# Engineering a nanobody against a putative phosphatase

The target is a putative phosphatase from Alteromonadales, and the binder is a nanobody.

Target sequence: MNIHPFETLALSNGAKLLFTPCPGTKAVNLEQSILQLKQQGVSMLLTLMFDKEMLENNAIKLPLLCHKYKIQWLQLPIIDDEAPQEAFHQEWQKKKDRILNEIKNKGVVAVHCKGGTGRTGTVISLLLLQLGWSADKIKQEVQLIKPKALRIQKQINYLNSQLKNSADKF

Starting nanobody sequence, numbered sequentially along the chain: QVQLQESGGGLVQPGGSLRLSCAASGSISDILLTGWYRQAPGKQRELVAAIFSSGGTYYADSVKGRFTISRDNAKNTVYLQMNSLKPEDTAVYYCTALDEDGNNLYWGQGTQVTVSS

No one has measured binding here: the structures and the effects of every mutation below are computed, the output of a structure prediction model.

## Round 1: S54F

S54F, in CDR2, was predicted to bind more tightly than the starting design, and it was carried forward. The original S54 hydrogen-bonded to the target's D51. In its place, F54 spread over the target's F50, Q75, P77 and E91, while its backbone hydrogen-bonded to D51. The backbones of the binder's G55 and G56 also gained hydrogen bonds to D51. Some contacts elsewhere were lost, including a salt bridge from the binder's E100 to the target's K94. The likely benefit was size: a large aromatic ring can cover more surface than a serine.

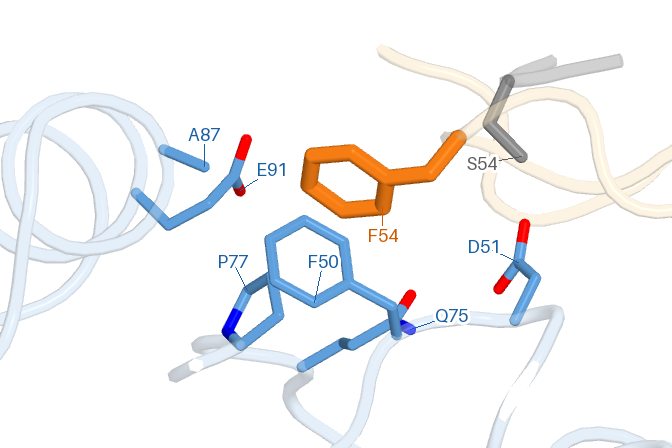
S54F in close-up, with the old side chain gray, the new one orange, and the target's F50, D51, Q75, P77, A87 and E91 blue. Each close-up shows one of several predicted models, with close polar atoms joined by dashes; some don't hold up in repeat predictions, and the text doesn't count them.

## Round 2: E100D and G102T

E100D and G102T, both in CDR3, were made together, and predicted binding was reduced, so neither was kept. In the working design, E100 formed a salt bridge with the target's K95, though it also sat near the like-charged E91. The backbone of G102 hydrogen-bonded to the target's H67. The model could not place either new side chain reliably, so there are no new contacts to compare. One possible reason is that threonine is bulkier than glycine and less flexible, but this pair alone cannot show which mutation did the harm.

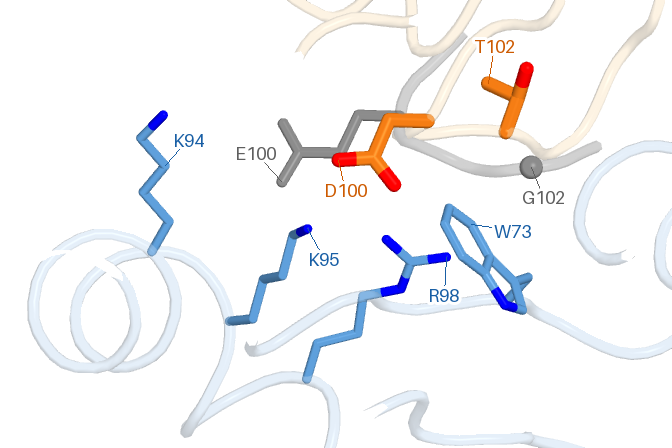
E100D and G102T in close-up, with the target's W73, K94, K95 and R98.

## Round 3: G56K

With G56K, in CDR2, the modelled interface deteriorated badly, and the working design kept its glycine. G56 had offered the target only a backbone hydrogen bond, to D51. The position of K56 was too uncertain for its contacts to be read. Lysine could in principle have been drawn to the acidic D51, but a long, charged side chain probably fitted poorly where there had been none.

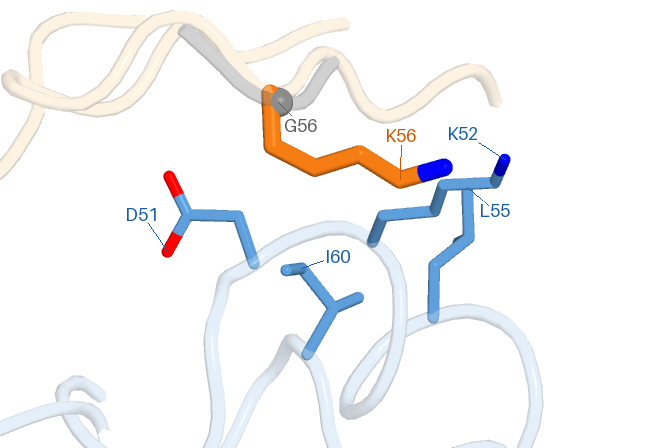
G56K in close-up, laid onto the earlier design's pose, with the target's D51, K52, L55 and I60.

## Round 4: E100D

E100D was tried alone, and the result was a better predicted binder, so D100 joined the working design. The shorter acid kept the salt bridge to the target's K95 and remained near E91. Its backbone gained a hydrogen bond to the target's R98. Nearby, a backbone hydrogen bond to H67 passed from G102 to N103. Aspartate carries the same charge as glutamate on a shorter side chain, which may have let the loop settle closer to R98. Round 2 started from the same working design, so the comparison points to G102T as the damaging half of that pair.

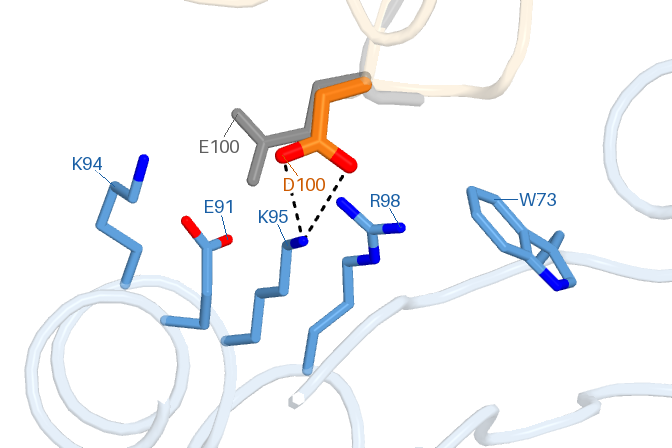
E100D in close-up, with the target's W73, E91, K94, K95 and R98.

## Round 5: F52Y

F52Y, in CDR2, made predicted binding much weaker and was not kept. F52 had rested against the target's I60 and P63. Y52 stayed on I60 and its side chain hydrogen-bonded to that residue's backbone, but it lost P63. Around it, F54 lost F50 and its backbone hydrogen bond to D51, and L33 lost P63, although L32 gained P63 and L47 gained K61. The added hydroxyl found a partner, then, but perhaps at the expense of its neighbors. The contacts do not fully explain so large a drop.

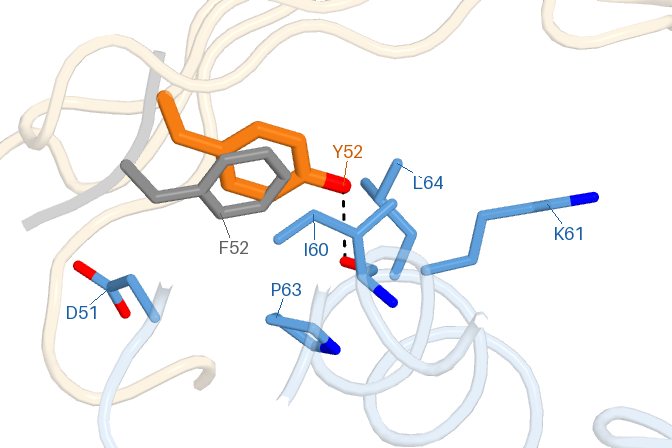
F52Y in close-up, with the target's D51, I60, K61, P63 and L64.

## Round 6: G56V

G56V left predicted binding essentially unchanged, and the working design retained G56. Here the model did place the new side chain: V56 lay against the target's D51, K52 and L55. In exchange, the backbone hydrogen bonds from G55 and G56 to D51 disappeared. A plausible reading is that the new nonpolar contact and the lost hydrogen bonds roughly cancelled.

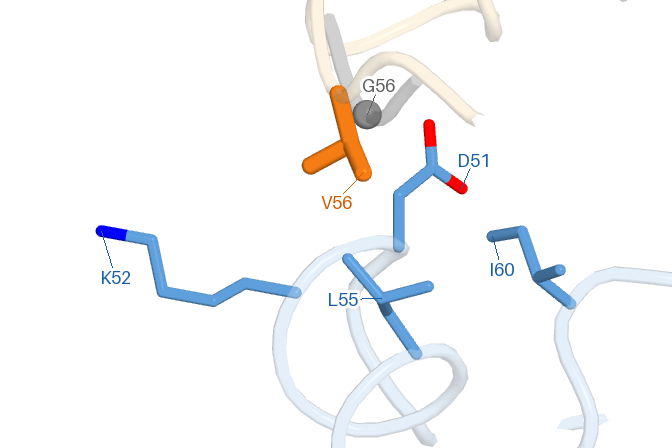
G56V in close-up, with the target's D51, K52, L55 and I60.

## Round 7: D30N and S53R

D30N in CDR1 and S53R in CDR2 were introduced together, and the modelled interface improved. Both were carried forward. Residue 30 had no lasting contact with the target before or after. S53 had only grazed D51 and Q75, whereas R53 formed a salt bridge with the target's E91, despite lying near the like-charged K94 and K95. That new charge pairing is the likeliest source of the gain, but D30N was never tested apart from it.

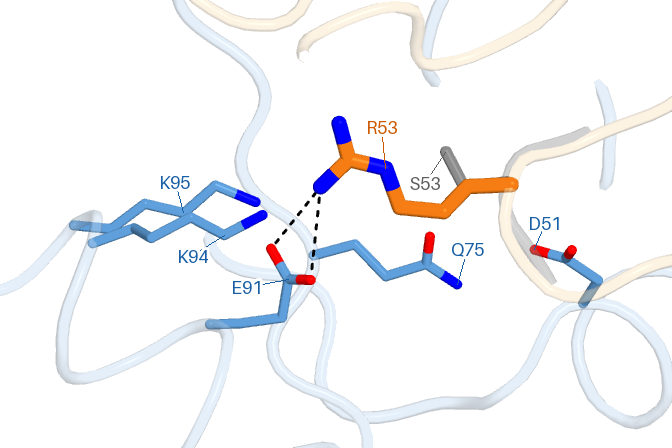
S53R in close-up, with the target's D51, Q75, E91, K94 and K95.

## Round 8: G56E and L105V

The pair G56E, in CDR2, and L105V, in CDR3, was predicted to bind far more weakly, and neither mutation was kept. Before the change, the backbone of G56 hydrogen-bonded to the target's D51, and L105 rested on H67. Neither replacement could be placed with confidence. Glutamate near D51 would bring two negative charges together, which is a reasonable suspect, but the smaller valine at 105 may have contributed too.

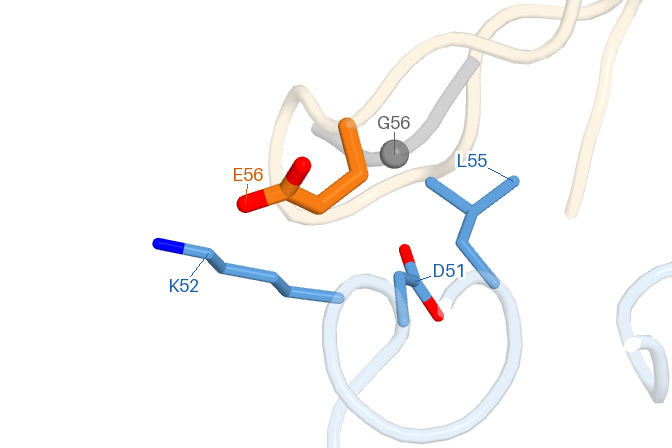
G56E in close-up, with the target's D51, K52 and L55.

## Round 9: R53E and D100E

R53E, in CDR2, and D100E, in CDR3, together gave a poorer predicted binder, and the working design kept R53 and D100. E53 lost the salt bridge to the target's E91 and instead faced it with the same charge. E100 kept both the salt bridge to K95 and the backbone hydrogen bond to R98. Other losses included a hydrogen bond from the N103 side chain to the backbone of W73. Repulsion between E53 and E91 is the simplest explanation, though the two mutations were not separated.

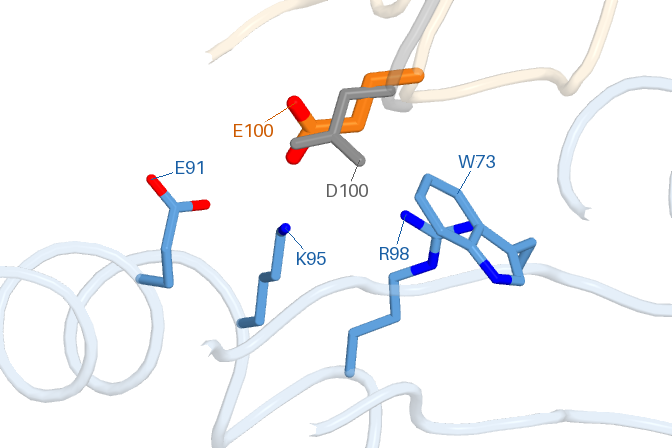
D100E in close-up, with the target's W73, E91, K95 and R98.

## Round 10: N103Q

N103Q, in CDR3, made no real difference to predicted binding, and N103 stayed. Both residues lay against the target's Q72, hydrogen-bonded through the side chain to the backbone of W73, and hydrogen-bonded through their own backbone to H67. Asparagine and glutamine share the same amide group, which probably explains why the longer side chain could stand in for the shorter one.

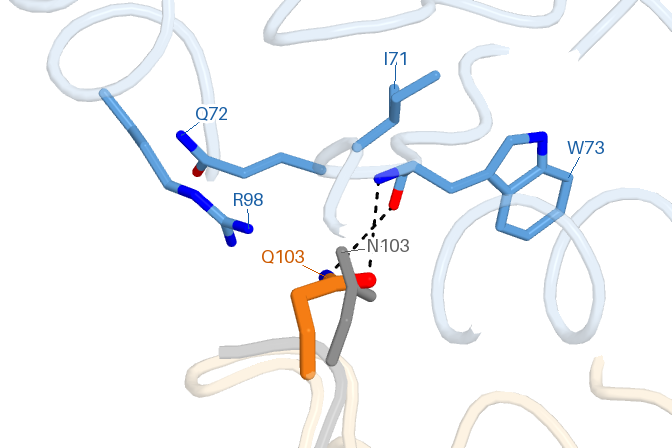
N103Q in close-up, with the target's I71, Q72, W73 and R98.

## Round 11: F52Y and G56V

F52Y and G56V, both in CDR2, were combined, and predicted binding was stronger. Both entered the working design. The Y52 side chain hydrogen-bonded to the backbone of the target's I60 and touched D51 and I60, giving up P63. V56 lay against D51, K52, L55 and I60, and the binder's L47 gained K61 and L64. F54, however, lost most of its hold on F50 and D51. Perhaps V56 helped the loop accommodate tyrosine. Still, the working design had also gained D30N and S53R since each mutation was tried alone, so the pairing may not be the whole story.

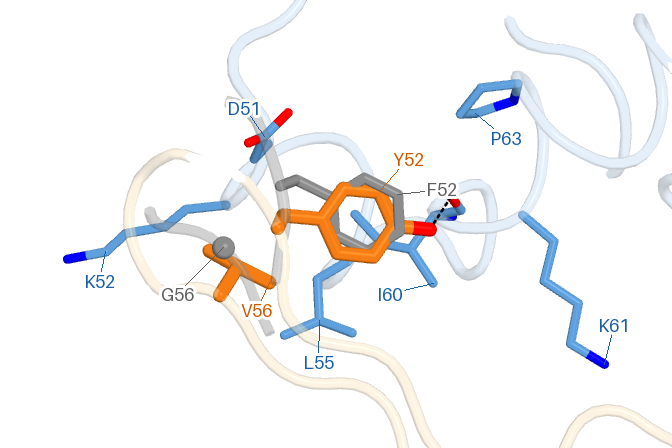
F52Y and G56V in close-up, with the target's D51, K52, L55, I60, K61 and P63.

## Round 12: Y52L and L98K

Y52L, in CDR2, and L98K, in CDR3, were made together, and the modelled interface deteriorated sharply. Neither was kept. L52 still touched the target's D51 and I60 but lost the hydrogen bond to the backbone of I60, because leucine has no hydroxyl. K98 kept H67 but lost P63. Losing a polar contact at one position while placing a charge in a nonpolar contact at the other could each have hurt, and the pair does not divide the blame.

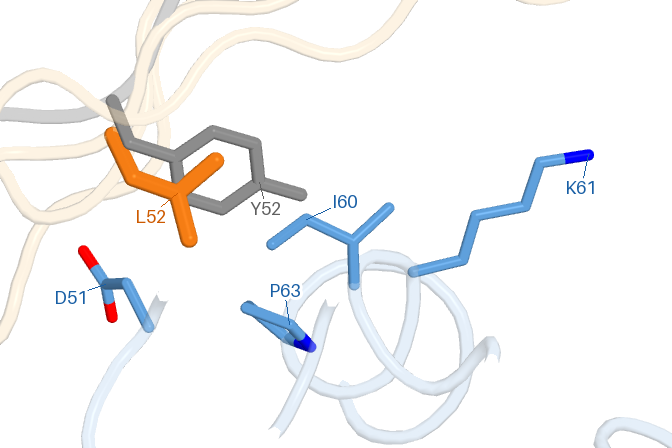
Y52L in close-up, with the target's D51, I60, K61 and P63.

## Round 13: N103Q

N103Q was tried again, now beside Y52 and V56, and predicted binding was once more about the same. The working design kept N103. This time the contacts did change: N103 had hydrogen-bonded through its side chain to the backbone of the target's W73, while Q103 made only loose contact with H67, Q72 and R98. The backbone hydrogen bond from D100 to R98 also disappeared. Nothing in the contacts explains why these losses cost so little.

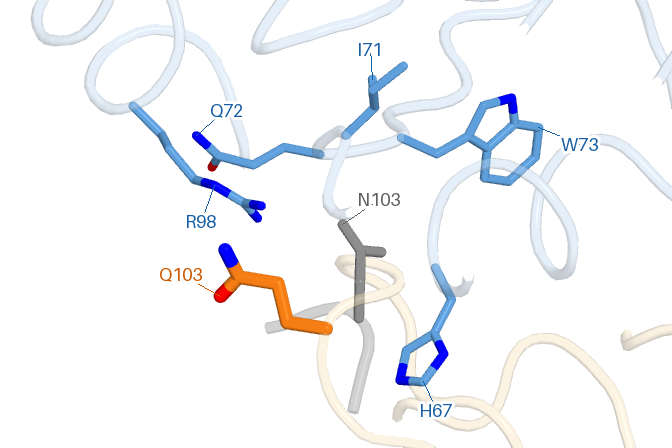
N103Q in close-up, with the target's H67, I71, Q72, W73 and R98.

## Round 14: N104D

N104D, in CDR3, was predicted to bind more weakly, and N104 was retained. Residue 104 touched the target's H67 only lightly in both versions. The hydrogen bonds from N103 to W73 and from D100 to R98 were lost, but the same losses had accompanied an unchanged result in round 13, so they are not a sufficient explanation. The mutation did add a negative charge to a loop already rich in aspartate, which may have been unfavorable.

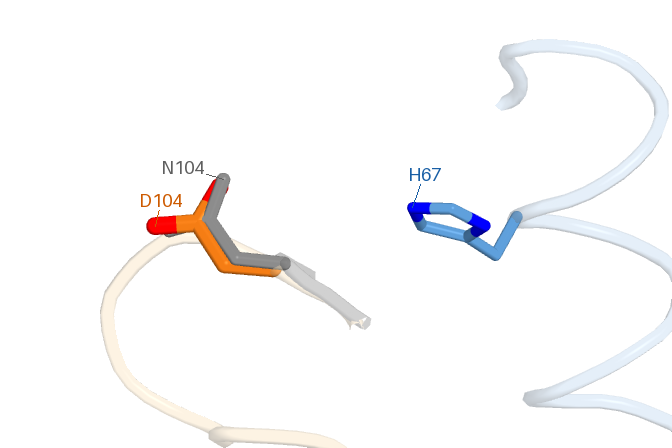
N104D in close-up, with the target's H67.

## Round 15: F54S

F54S, in CDR2, improved predicted binding and was carried forward, returning position 54 to its starting residue. By this stage F54 had only slight contact with the target's D51. S54 both touched D51 and hydrogen-bonded to it. Phenylalanine had looked useful in round 1, when it covered several target residues. With Y52 and V56 as neighbors it no longer did, and a small polar residue was probably the better match for an acidic partner.

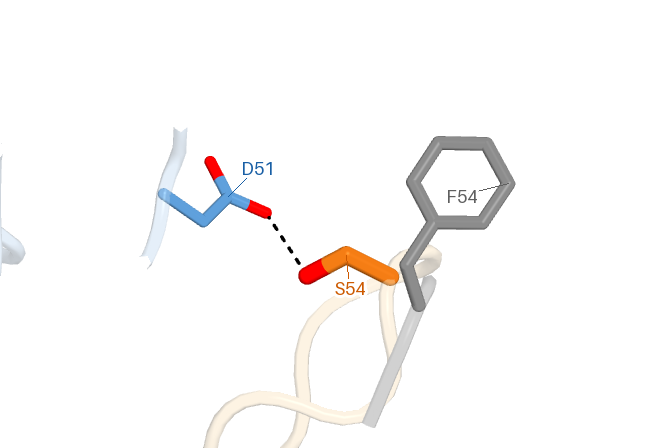
F54S in close-up, with the target's D51.

## Round 16: L32F and N103L

L32F, in CDR1, and N103L, in CDR3, together reduced predicted binding, so the working design was left as it was. F32 kept the target's W73 and added P63 and Q75. L103 gained C66, H67 and W73 but lost the hydrogen bonds that N103 had made to the backbone of W73 and to R98. More nonpolar contact did not bring a better result, perhaps because leucine cannot replace an amide's hydrogen bonds. The two mutations were not tested separately.

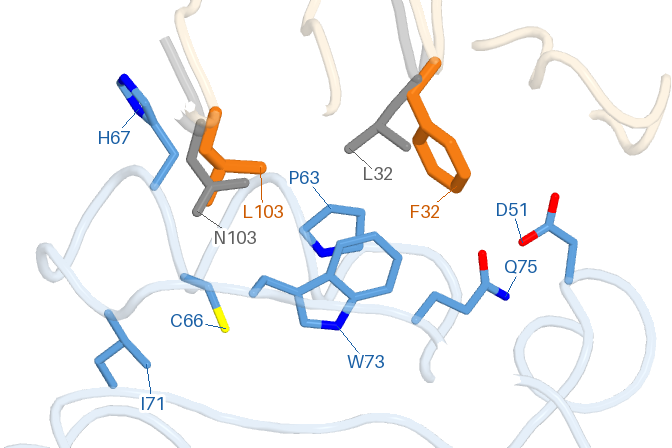
N103L and L32F in close-up, with the target's D51, P63, C66, H67, I71, W73 and Q75.

## Round 17: L32M and Y52I

With L32M, in CDR1, and Y52I, in CDR2, predicted binding was much weaker, and both were set aside. M32 kept its contact with the target's W73. I52 still touched D51 and I60 but, like L52 in round 12, lost the hydrogen bond to the backbone of I60. The missing hydroxyl is the clearest chemical difference, although a contribution from methionine cannot be excluded.

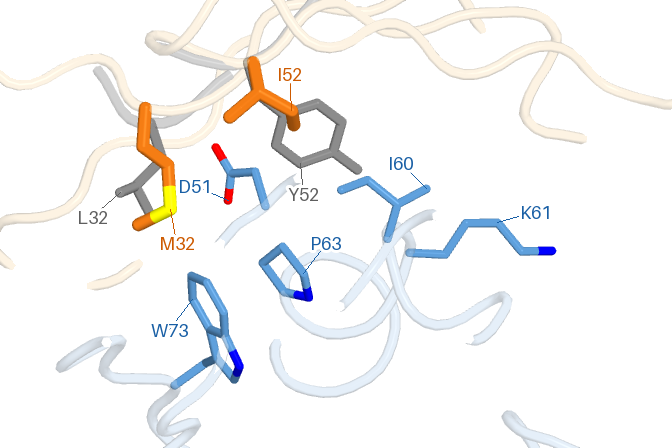
Y52I and L32M in close-up, with the target's D51, I60, K61, P63 and W73.

## Round 18: L32V and S54T

L32V, in CDR1, and S54T, in CDR2, made a far poorer predicted binder, and neither was kept. T54 preserved both the contact and the hydrogen bond to the target's D51. V32 only brushed W73, where L32 had made firmer contact. The shorter side chain at 32 is therefore the more visible weakness, but threonine's extra bulk could also have mattered.

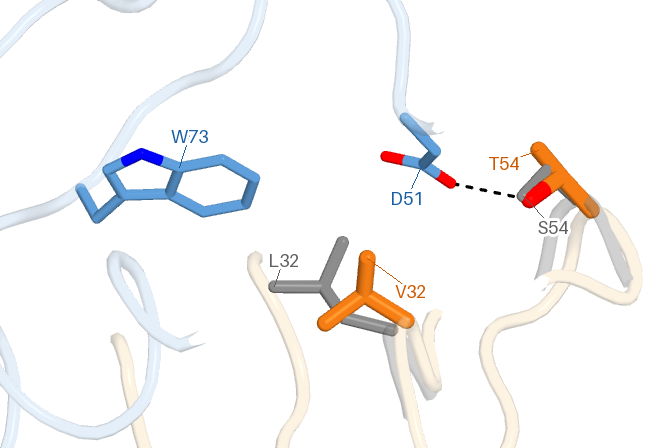
S54T and L32V in close-up, with the target's D51 and W73.

## The final design

The best design was the one reached in round 15. It differs from the start by D30N, F52Y, S53R, G56V and E100D, and it is predicted to bind far more tightly.

Final nanobody sequence: QVQLQESGGGLVQPGGSLRLSCAASGSISNILLTGWYRQAPGKQRELVAAIYRSGVTYYADSVKGRFTISRDNAKNTVYLQMNSLKPEDTAVYYCTALDDDGNNLYWGQGTQVTVSS

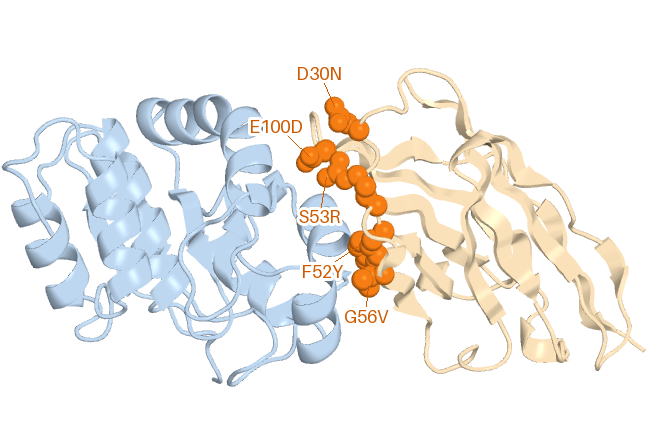
The whole final complex, with the target pale blue, the binder pale orange, and the side chains that differ from the start shown as orange spheres.

## What this target wants from a binder

The predictions favor a nonpolar core bordered by well-placed polar and charged groups. In the final model, the binder's L32, L33, L47, L98 and L105 meet target residues that include K61, P63, L64, H67 and W73. Leucine is the safest choice at 32, where phenylalanine, methionine and valine all appeared in losing pairs. Changes at 98 and 105 also fared badly, but again only in pairs.

In CDR2, position 52 favors tyrosine, which can both touch I60 and hydrogen-bond to its backbone, but its value depended on the surrounding design. Position 56 favors a compact nonpolar side chain over a charged one. Position 54 favors serine facing D51 once Y52 and V56 are present, and position 53 favors a positive charge facing E91.

In CDR3, position 100 favors a short acid that reaches K95. Position 103 tolerates either amide, while glycine at 102 seems worth keeping. An added acid at 104 is best avoided.

The broader lesson is that a residue's value depends on its neighbors: F52Y and S54F each changed standing as the loop around them changed.